Q: A tryptophan sits on one strand of the target site, among phenylalanines, valines and charged loops. What is this protein, and how does the minibinder meet it?

Target sequence: MAKVFVVQKERDAKVKIFNCQKERDADLHFFKVEKDRDAKGDALWYFVEKERDATVNVFWVDKERDADVKVFKVDKERNAKWNKSNSWTARLG

Starting binder: DNLSPREKRIQRLRQRMINELIDILIHSSHMGSKAKVIFEVLESGYTKKKEKELKKLIAEYAKGKEKLSEKEWKKMEKKVLKRAKELAKEN

A model of the two together, with the target as the first chain:
Amino acid sequence: MAKVFVVQKERDAKVKIFNCQKERDADLHFFKVEKDRDAKGDALWYFVEKERDATVNVFWVDKERDADVKVFKVDKERNAKWNKSNSWTARLG
Amino acid sequence: DNLSPREKRIQRLRQRMINELIDILIHSSHMGSKAKVIFEVLESGYTKKKEKELKKLIAEYAKGKEKLSEKEWKKMEKKVLKRAKELAKEN
């Protein structure tokens, strides 16, 4: 699970993420939940409005080579998963 | 937290727009550049007019990206960023 705050500057981010166009290219398939309390389980993300509420600060990058983690948004909770665990799994849930 | 009340309000609006961006732009490329548009527009403040125009800019990005080459995308990005900078000055 993660409570994600999107930052404006790369230096303020703990993790740089790249939005994949294809499901198979991503390290993480995340499901976006609409309520804080629903972010319970692996690969479930809630985007917070306040930095103090976040478990992780992220910066969106345009290029795969610049990212720490490649992500793909899925539309069903049951499809949310890590395709390959790595050192970032603890930070991104 | 070392942000003023005005800065906190702008931050909340940015995050709300990022959430809308994510919902609209599922599986699109160049998410960083698209998020940058939101940051550019809201850097100086918020109005209802800015929100409406920002939603139009985001929708324009979403509509175009699926069929554009990298070269065409860069042209569209330049136009959208120019418009975003103009909107930022309207505060």
């Amino acid at each position: 699970m993660a409570k994600v705050f999107v930052v404006q500057k790369e230096r303020d981010a703990k993790v740089k993420i790249f939005n994949c166009q294809k499901e198979r290219d991503a390290d993480l398939h995340f499901f976006k939940v609409e309520k804080d309390r629903d972010a319970k389980g692996d690969a479930l993300w809630y985007f917070v409005e306040k930095e103090r509420d976040a478990t992780v600060n992220v910066f969106w990058v345009d290029k795969e080579r610049d990212a720490d983690v490649k992500v793909f948004k899925v539309d069903k909770e049951r499809n949310a998963k890590w395709n390959k665990s790595n050192s970032w799994t603890a930070r991104l849930g | 937290d070392n942000l003023s009340p005005r800065e906190k309000r702008i931050q909340r609006l940015r995050q709300r727009m990022i959430n809308e961006l994510i919902d609209i732009l599922i599986h699109s490329s160049h998410m960083g550049s698209k998020a940058k548009v939101i940051f550019e527009v809201l850097e100086s403040g918020y109005t209802k007019k800015k929100e409406k125009e920002l939603k139009k800019l985001i929708a324009e990005y979403a509509k175009g990206k699926e069929k554009l080459s990298e070269k065409e995308w860069k042209k569209m990005e330049k136009k959208v960023l120019k418009r975003a900078k103009e909107l930022a000055k309207e505060n």

A: It is a DUF6150 family protein from Flavobacteriales. Every complex here is modelled, and every outcome is a prediction drawn from those models.

The binder's first helix runs past target Phe5, Val6, Phe47 and Glu49. A loop then meets target Asn19 and Phe72, and the second helix starts beside that tryptophan, Trp60, and target Asp62. Each mutant is made from the running best binder, initially this one.

Q: Binder Gln15, in the first helix, touches target Phe5 and Glu49 and hydrogen-bonds to the Val6 backbone. Loop residue Ser29 grazes target Gln21. What do Gln15Arg and Ser29Lys do to predicted binding?

A: Decline. No reliable pose emerges, and the effects of the two mutations can't be separated.

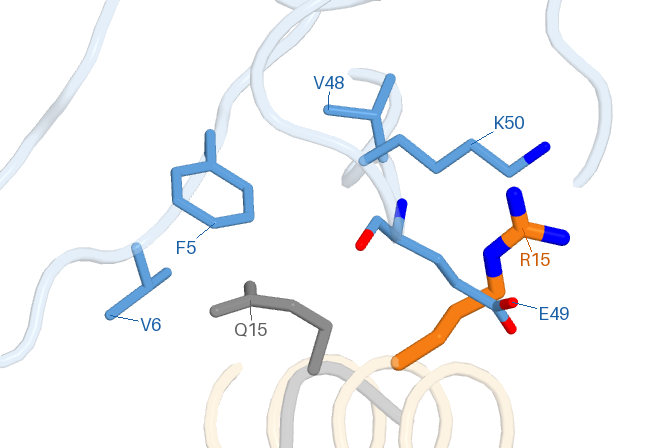
Gln15Arg laid onto the earlier pose near target Phe5, Val6 and Glu49, with the old side chain gray, the new one orange and target residues blue. Throughout, dashed lines are the polar contacts of just the one model drawn; the text follows the consensus of the predictions, so the two can differ.

Q: Binder Arg12, in the first helix, brushes target Glu49 and Lys50, while the loop's Ser28 hydrogen-bonds through its backbone to target Asn19. Is binding up, down or flat with Arg12Trp and Ser28Val?

A: Far down, by prediction. The binder's placement becomes uncertain. Branched valine may distort the loop, though the bulky tryptophan could also contribute.

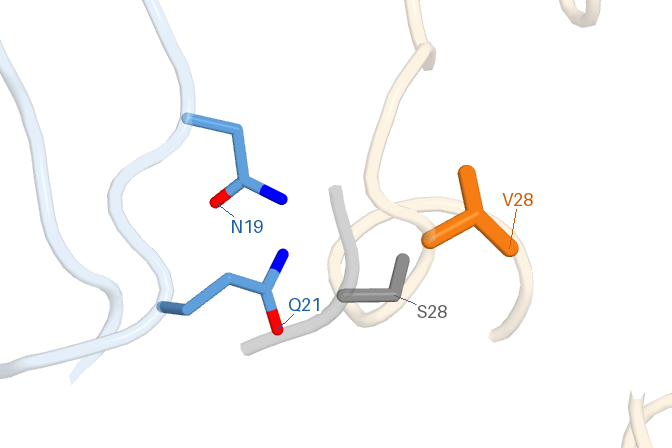
Ser28Val beside target Asn19 and Gln21.

Q: Ile18, in the binder's first helix, rests on target Val6. Would Ile18Glu compromise the hold?

A: Yes, the predicted hold is far weaker, with no dependable pose. Pressing a charge against nonpolar valine probably costs water contacts without offering a partner in return.

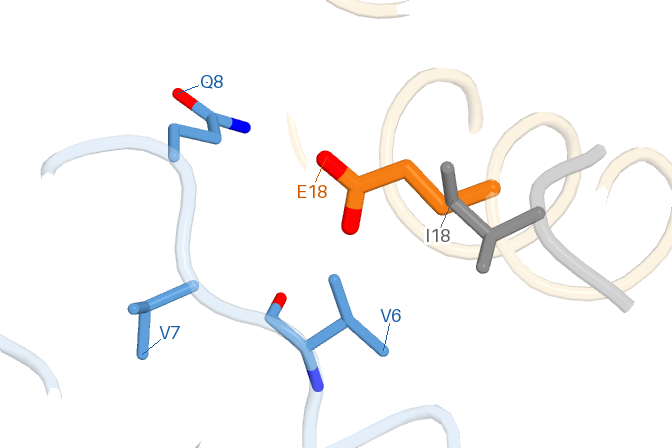
Ile18Glu near target Val6, Val7 and Gln8.

Q: Back at binder Gln15, with its bond to the target Val6 backbone, what word describes Gln15Val?

A: Decline is the prediction. The new contacts are uncertain, but valine is shorter and its side chain cannot hydrogen-bond. Arginine's mutant also loses, so glutamine's particular reach and amide may matter.

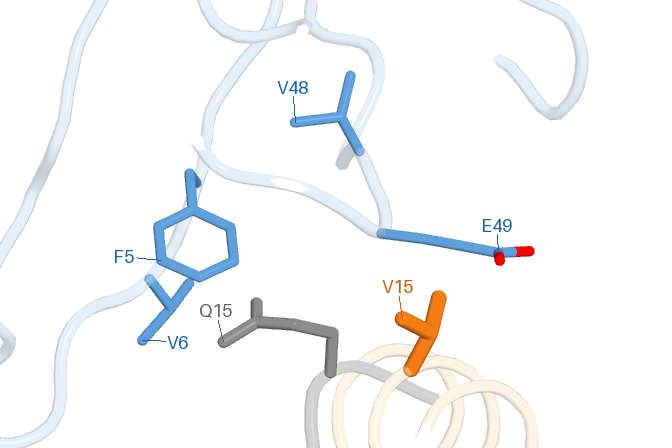
Gln15Val near target Phe5, Val6 and Glu49.

Q: Binder Ser29 only skims target Gln21. Up, down or flat for Ser29Leu?

A: Down, as computed, with no clear pose to explain it. This loop position may accommodate a small residue more easily.

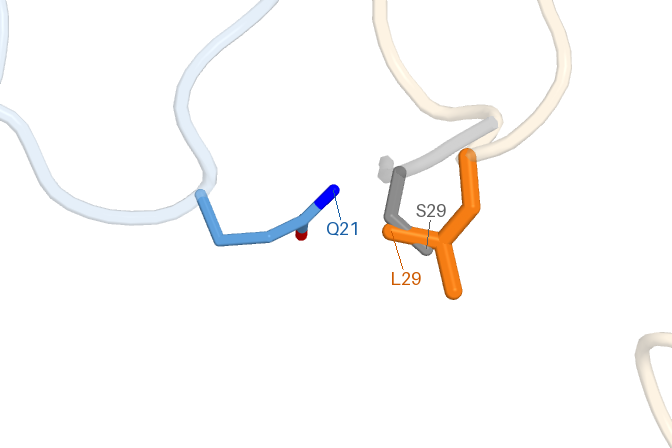
Ser29Leu beside target Gln21.

Q: His27, in the binder's loop, lies against target Phe72 and hydrogen-bonds to the Lys73 backbone. Is His27Ser likely to loosen the grip?

A: Yes, a looser grip is expected. The model can't place this mutant reliably, but serine seems too short to reproduce either contact.

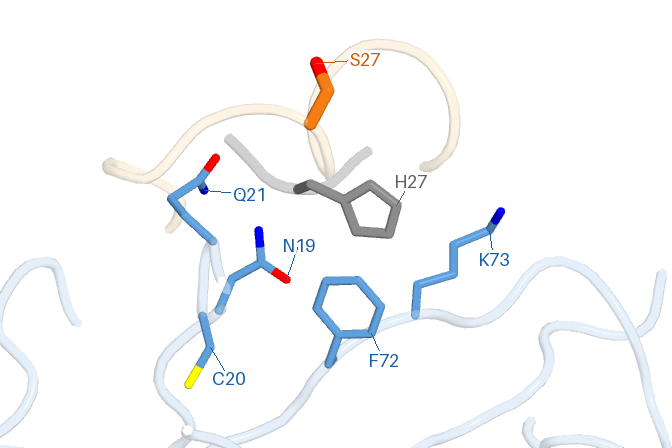
His27Ser near target Phe72 and Lys73.

Q: Binder Arg16, in the first helix, forms a salt bridge with target Glu49. Met31, opening the second, touches target Asn19 and Trp60. A verdict on Arg16Tyr with Met31Ile?

A: Decline, in the prediction, and the pose is unresolved. Tyrosine gives up the charge and isoleucine lacks methionine's flexible reach, so either could be responsible.

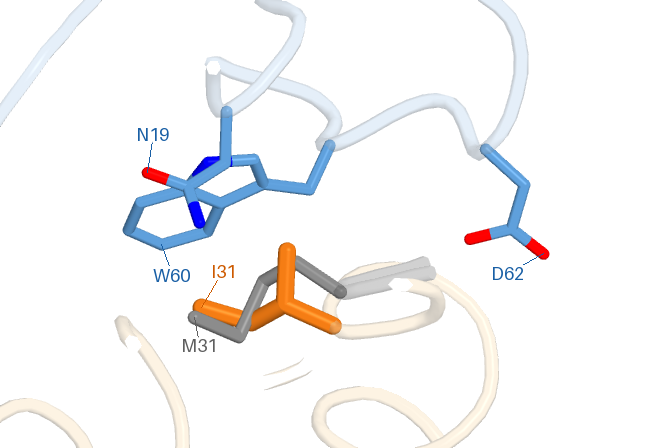
Met31Ile near target Asn19, Trp60 and Asp62.

Q: Ala35, in the binder's second helix, has no consistent target contact. Does Ala35Thr send binding up, down or leave it flat?

A: Up, by a large predicted margin, making this the running best. Thr35 rests against target Trp60, and binder Ile22 gains contact with target Phe30, though binder Ile26 leaves target Lys73. The larger side chain plausibly fills a gap beside the tryptophan ring.

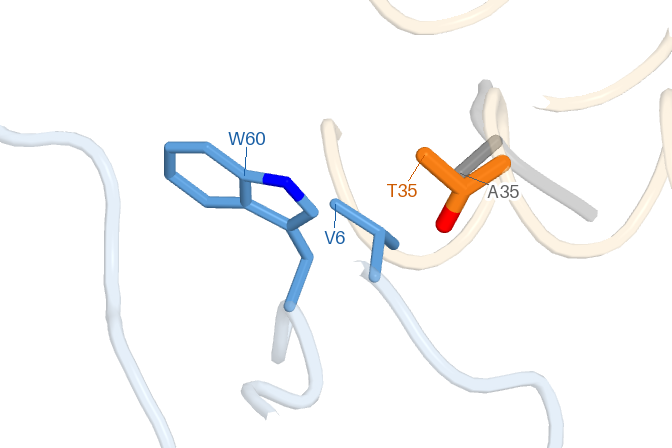
Ala35Thr near target Val6 and Trp60.

Q: With Thr35 kept, would Ser28Ile compromise the hold, where the binder's backbone bonds to target Asn19?

A: Yes, severely, the model predicts. Ile28 loses the bond and only grazes target Asn19 and Gln21, while binder Ile26 bonds to that asparagine instead. A branched side chain apparently shifts the loop, which fits the earlier valine mutant too.

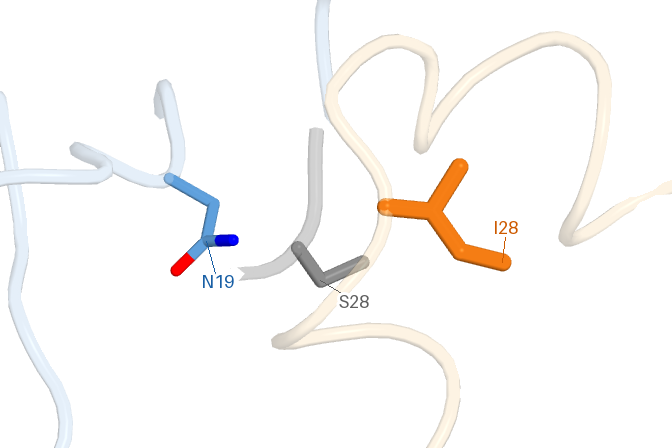
Ser28Ile beside target Asn19.

Q: Binder Gln15 still meets target Phe5, Val6 and Glu49, and the loop's Leu25 touches target Asn19, Trp60 and Lys73. What word fits Gln15Glu with Leu25Phe?

A: Decline, predicted to be steep, with no trustworthy pose. Glutamate cannot donate glutamine's hydrogen bond and may repel target Glu49, although phenylalanine could also crowd the loop.

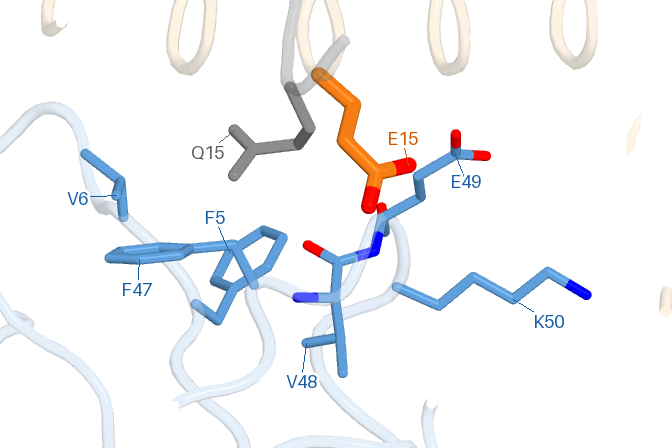
Gln15Glu laid onto the earlier pose near target Phe5, Val6 and Glu49.

Q: Ile22, in the binder's first helix, nestles among target Phe30, Lys32, Phe47 and Trp60. Binder Ser29 brushes target Asn19 and Gln21. Up, down or flat for Ile22Glu with Ser29Gln?

A: Sharply down in the model. Glu22 touches target Val6 and hydrogen-bonds to Trp60 but leaves both phenylalanines, while Gln29 leans on target Gln21. Charge in an aromatic pocket is the likelier culprit, though the pairing leaves that unproven.

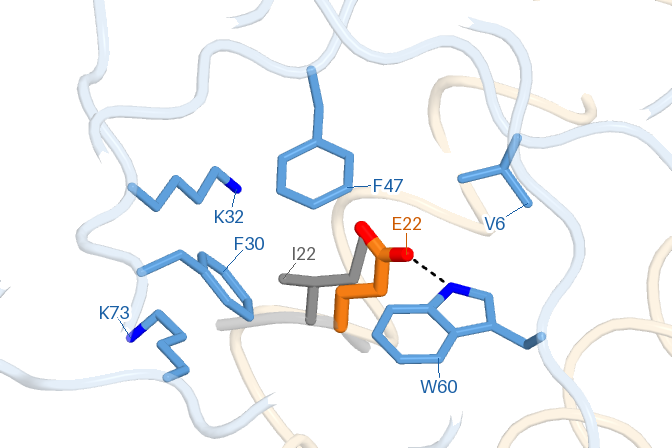
Ile22Glu among target Phe30, Lys32, Phe47 and Trp60.

Q: Binder Ile22 occupies that same pocket, and the loop's Ile26 scarcely reaches target Asp75. Would Ile22Leu with Ile26Ala weaken the hold?

A: Unlikely; the hold is predicted to tighten, and both mutations join the running best. Leu22 keeps the aromatic contacts. The backbones of binder Leu25 and Ala26 bond to target Asn19, and binder His27 bonds again to the target Lys73 backbone. The loop may settle better, through either mutation or both.

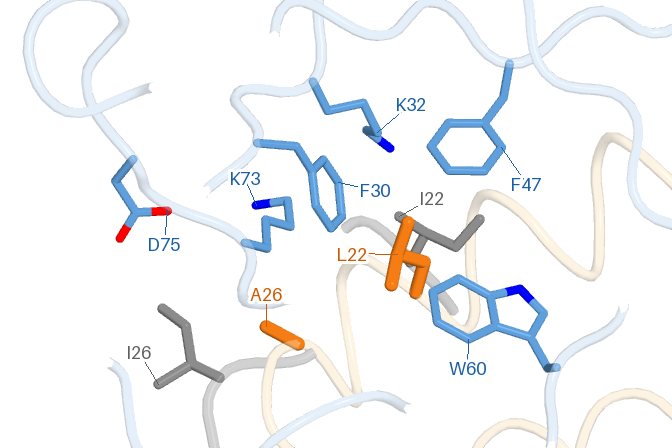
Ile22Leu and Ile26Ala near target Phe30, Phe47, Trp60 and Asp75.

Q: Gln11, in the binder's first helix, rests on target Phe5, and the loop's His30 grazes target Asp62. A verdict on Gln11Tyr with His30Asn?

A: Decline, and a large one as computed. Tyr11 merely brushes target Glu49, and Asn30 still grazes target Asp62. Binder Arg12 and Arg16 lose packing against target Lys50 and Glu49, suggesting a shifted helix, though neither mutation is isolated.

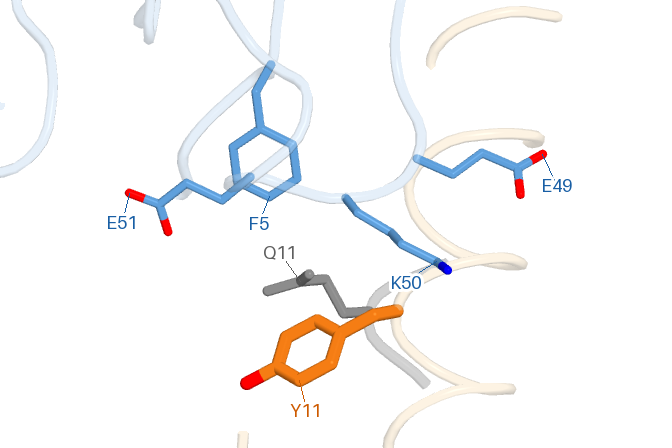
Gln11Tyr near target Phe5 and Glu49.

Q: Binder Gln11 has that target Phe5 contact, and Glu43, in the second helix, hydrogen-bonds to target Gln8. Up, down or flat for Gln11Leu with Glu43Tyr?

A: Predicted binding is far down. Leu11 only skims target Glu49, Tyr43 loses the hydrogen bond, and binder Leu22 slips off target Phe30. The missing bond may contribute, but either mutation could unsettle the fit.

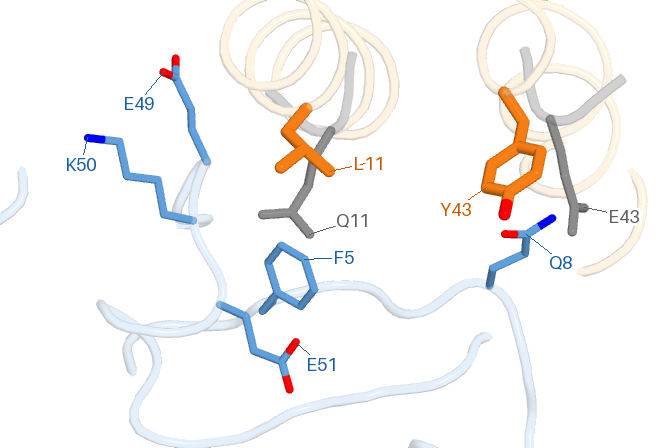
Gln11Leu and Glu43Tyr near target Phe5, Gln8 and Glu49.

Q: Binder Ile18 sits on target Val6, and binder His30 lightly touches target Asp62. Would Ile18Met with His30Ile compromise the grip?

A: Yes, a much weaker grip is expected. Met18 still meets target Val6, while Ile30 has no lasting contact. Such small contact changes don't explain so large a drop.

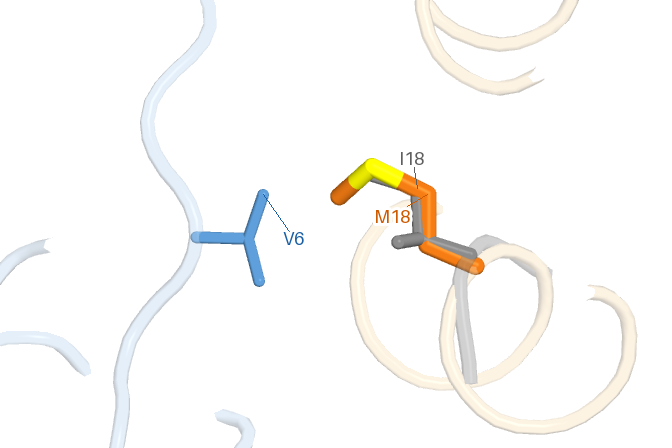
Ile18Met beside target Val6.

Q: Binder His27 now touches target Gln21 and Phe72 and bonds to the Lys73 backbone. What follows from His27Gln?

A: Decline, according to the model. Gln27 keeps only the contact with target Phe72. Since serine also falls short, the histidine ring probably combines packing and hydrogen bonding in a way neither replacement can.

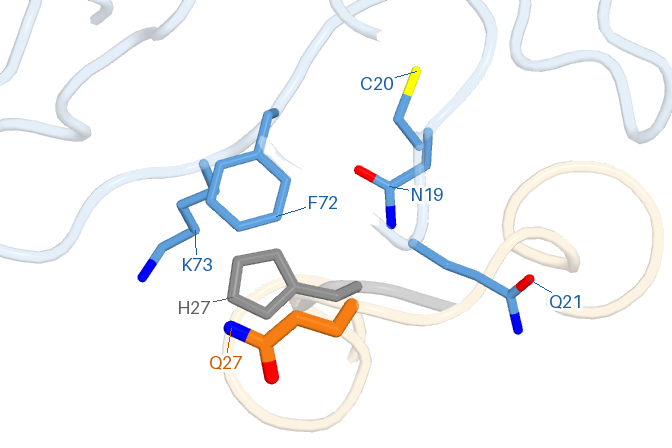
His27Gln near target Gln21, Phe72 and Lys73.

Q: The binder's own Asn19, in the first helix, hydrogen-bonds to target Lys32. Up, down or flat for Asn19Tyr?

A: About flat in prediction, so the running best stays. Tyr19 lies against target Lys32 and Phe47 and bonds to Glu34, but binder Ala26 loses its bond to target Asn19. Gains and losses may cancel.

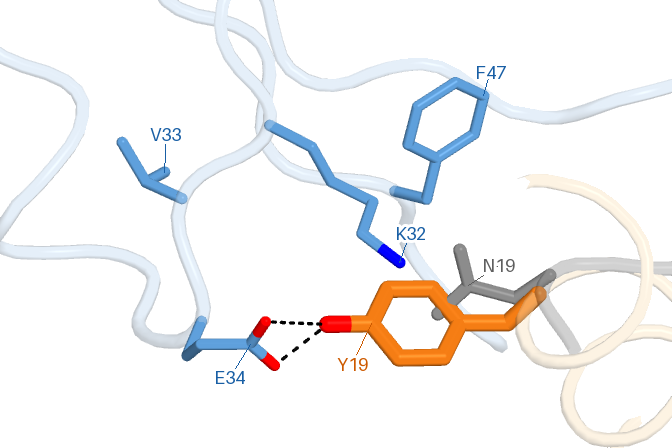
Asn19Tyr near target Lys32, Glu34 and Phe47.

Q: Binder Gln11 rests on target Phe5, while Arg14, on the same helix, has no regular target partner. Would Gln11Arg with Arg14Val loosen the hold?

A: Unlikely; the modelled hold tightens, and this becomes the running best. Arg11 just brushes target Glu49, Val14 has no stable contact, and binder Phe39 gains target Val6. Attraction between arginine and glutamate might help, since the mutants with tyrosine or leucine there lose, but each carries a second mutation.

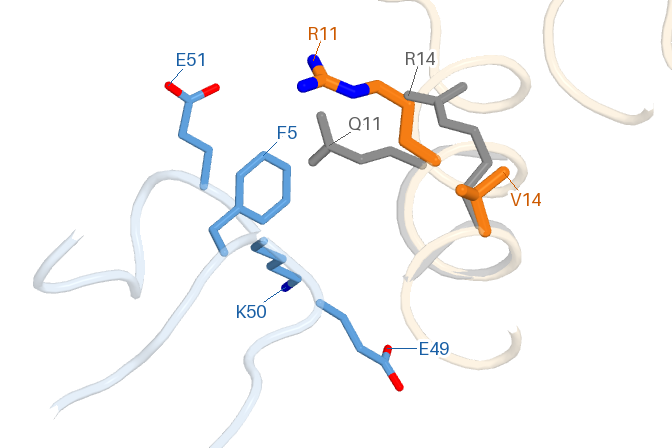
Gln11Arg and Arg14Val near target Phe5, Glu49 and Glu51.

Q: Which design is best overall?

A: The one carrying Gln11Arg, Arg14Val, Ile22Leu, Ile26Ala and Ala35Thr. It is predicted to bind far better than the start, with a confidently modelled interface.

Final binder: DNLSPREKRIRRLVQRMINELLDILAHSSHMGSKTKVIFEVLESGYTKKKEKELKKLIAEYAKGKEKLSEKEWKKMEKKVLKRAKELAKEN

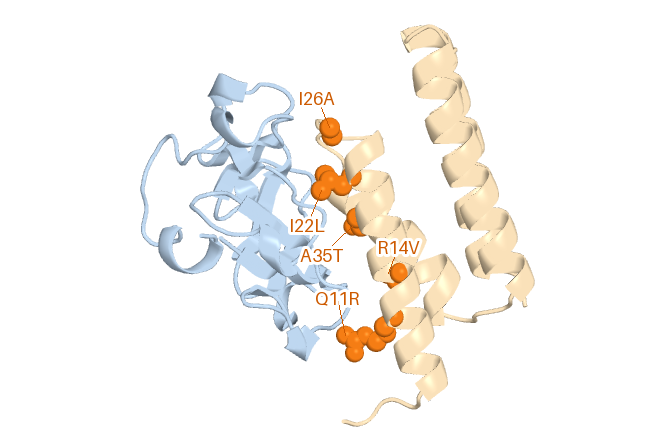
The final complex, with the target pale blue, the binder pale orange and side chains that differ from the start as orange spheres.

Q: What does this target want from a binder?

A: The predictions favor close, uncharged packing on its hydrophobic strands. That means binder Ile18 on target Val6, binder Leu22 among target Phe30, Phe47 and Trp60, and binder Thr35, the clearest single gain, joining Met31 against that tryptophan.

Around this core they favor precise polar contacts. Binder Gln15 and His27 bond to the target backbone, and binder Arg16 and Asp23 pair with target Glu49 and Lys32. Small residues at binder positions 26, 28 and 29 seem to suit the loop as its backbone meets target Asn19, while binder Gly32 and Ser33 hold target Asp62.

They argue against glutamate at binder position 18 and probably 22, branched side chains at 28, and replacing Gln15 or His27. Extra contacts from a larger residue may bring no predicted gain when the loop gives up its own.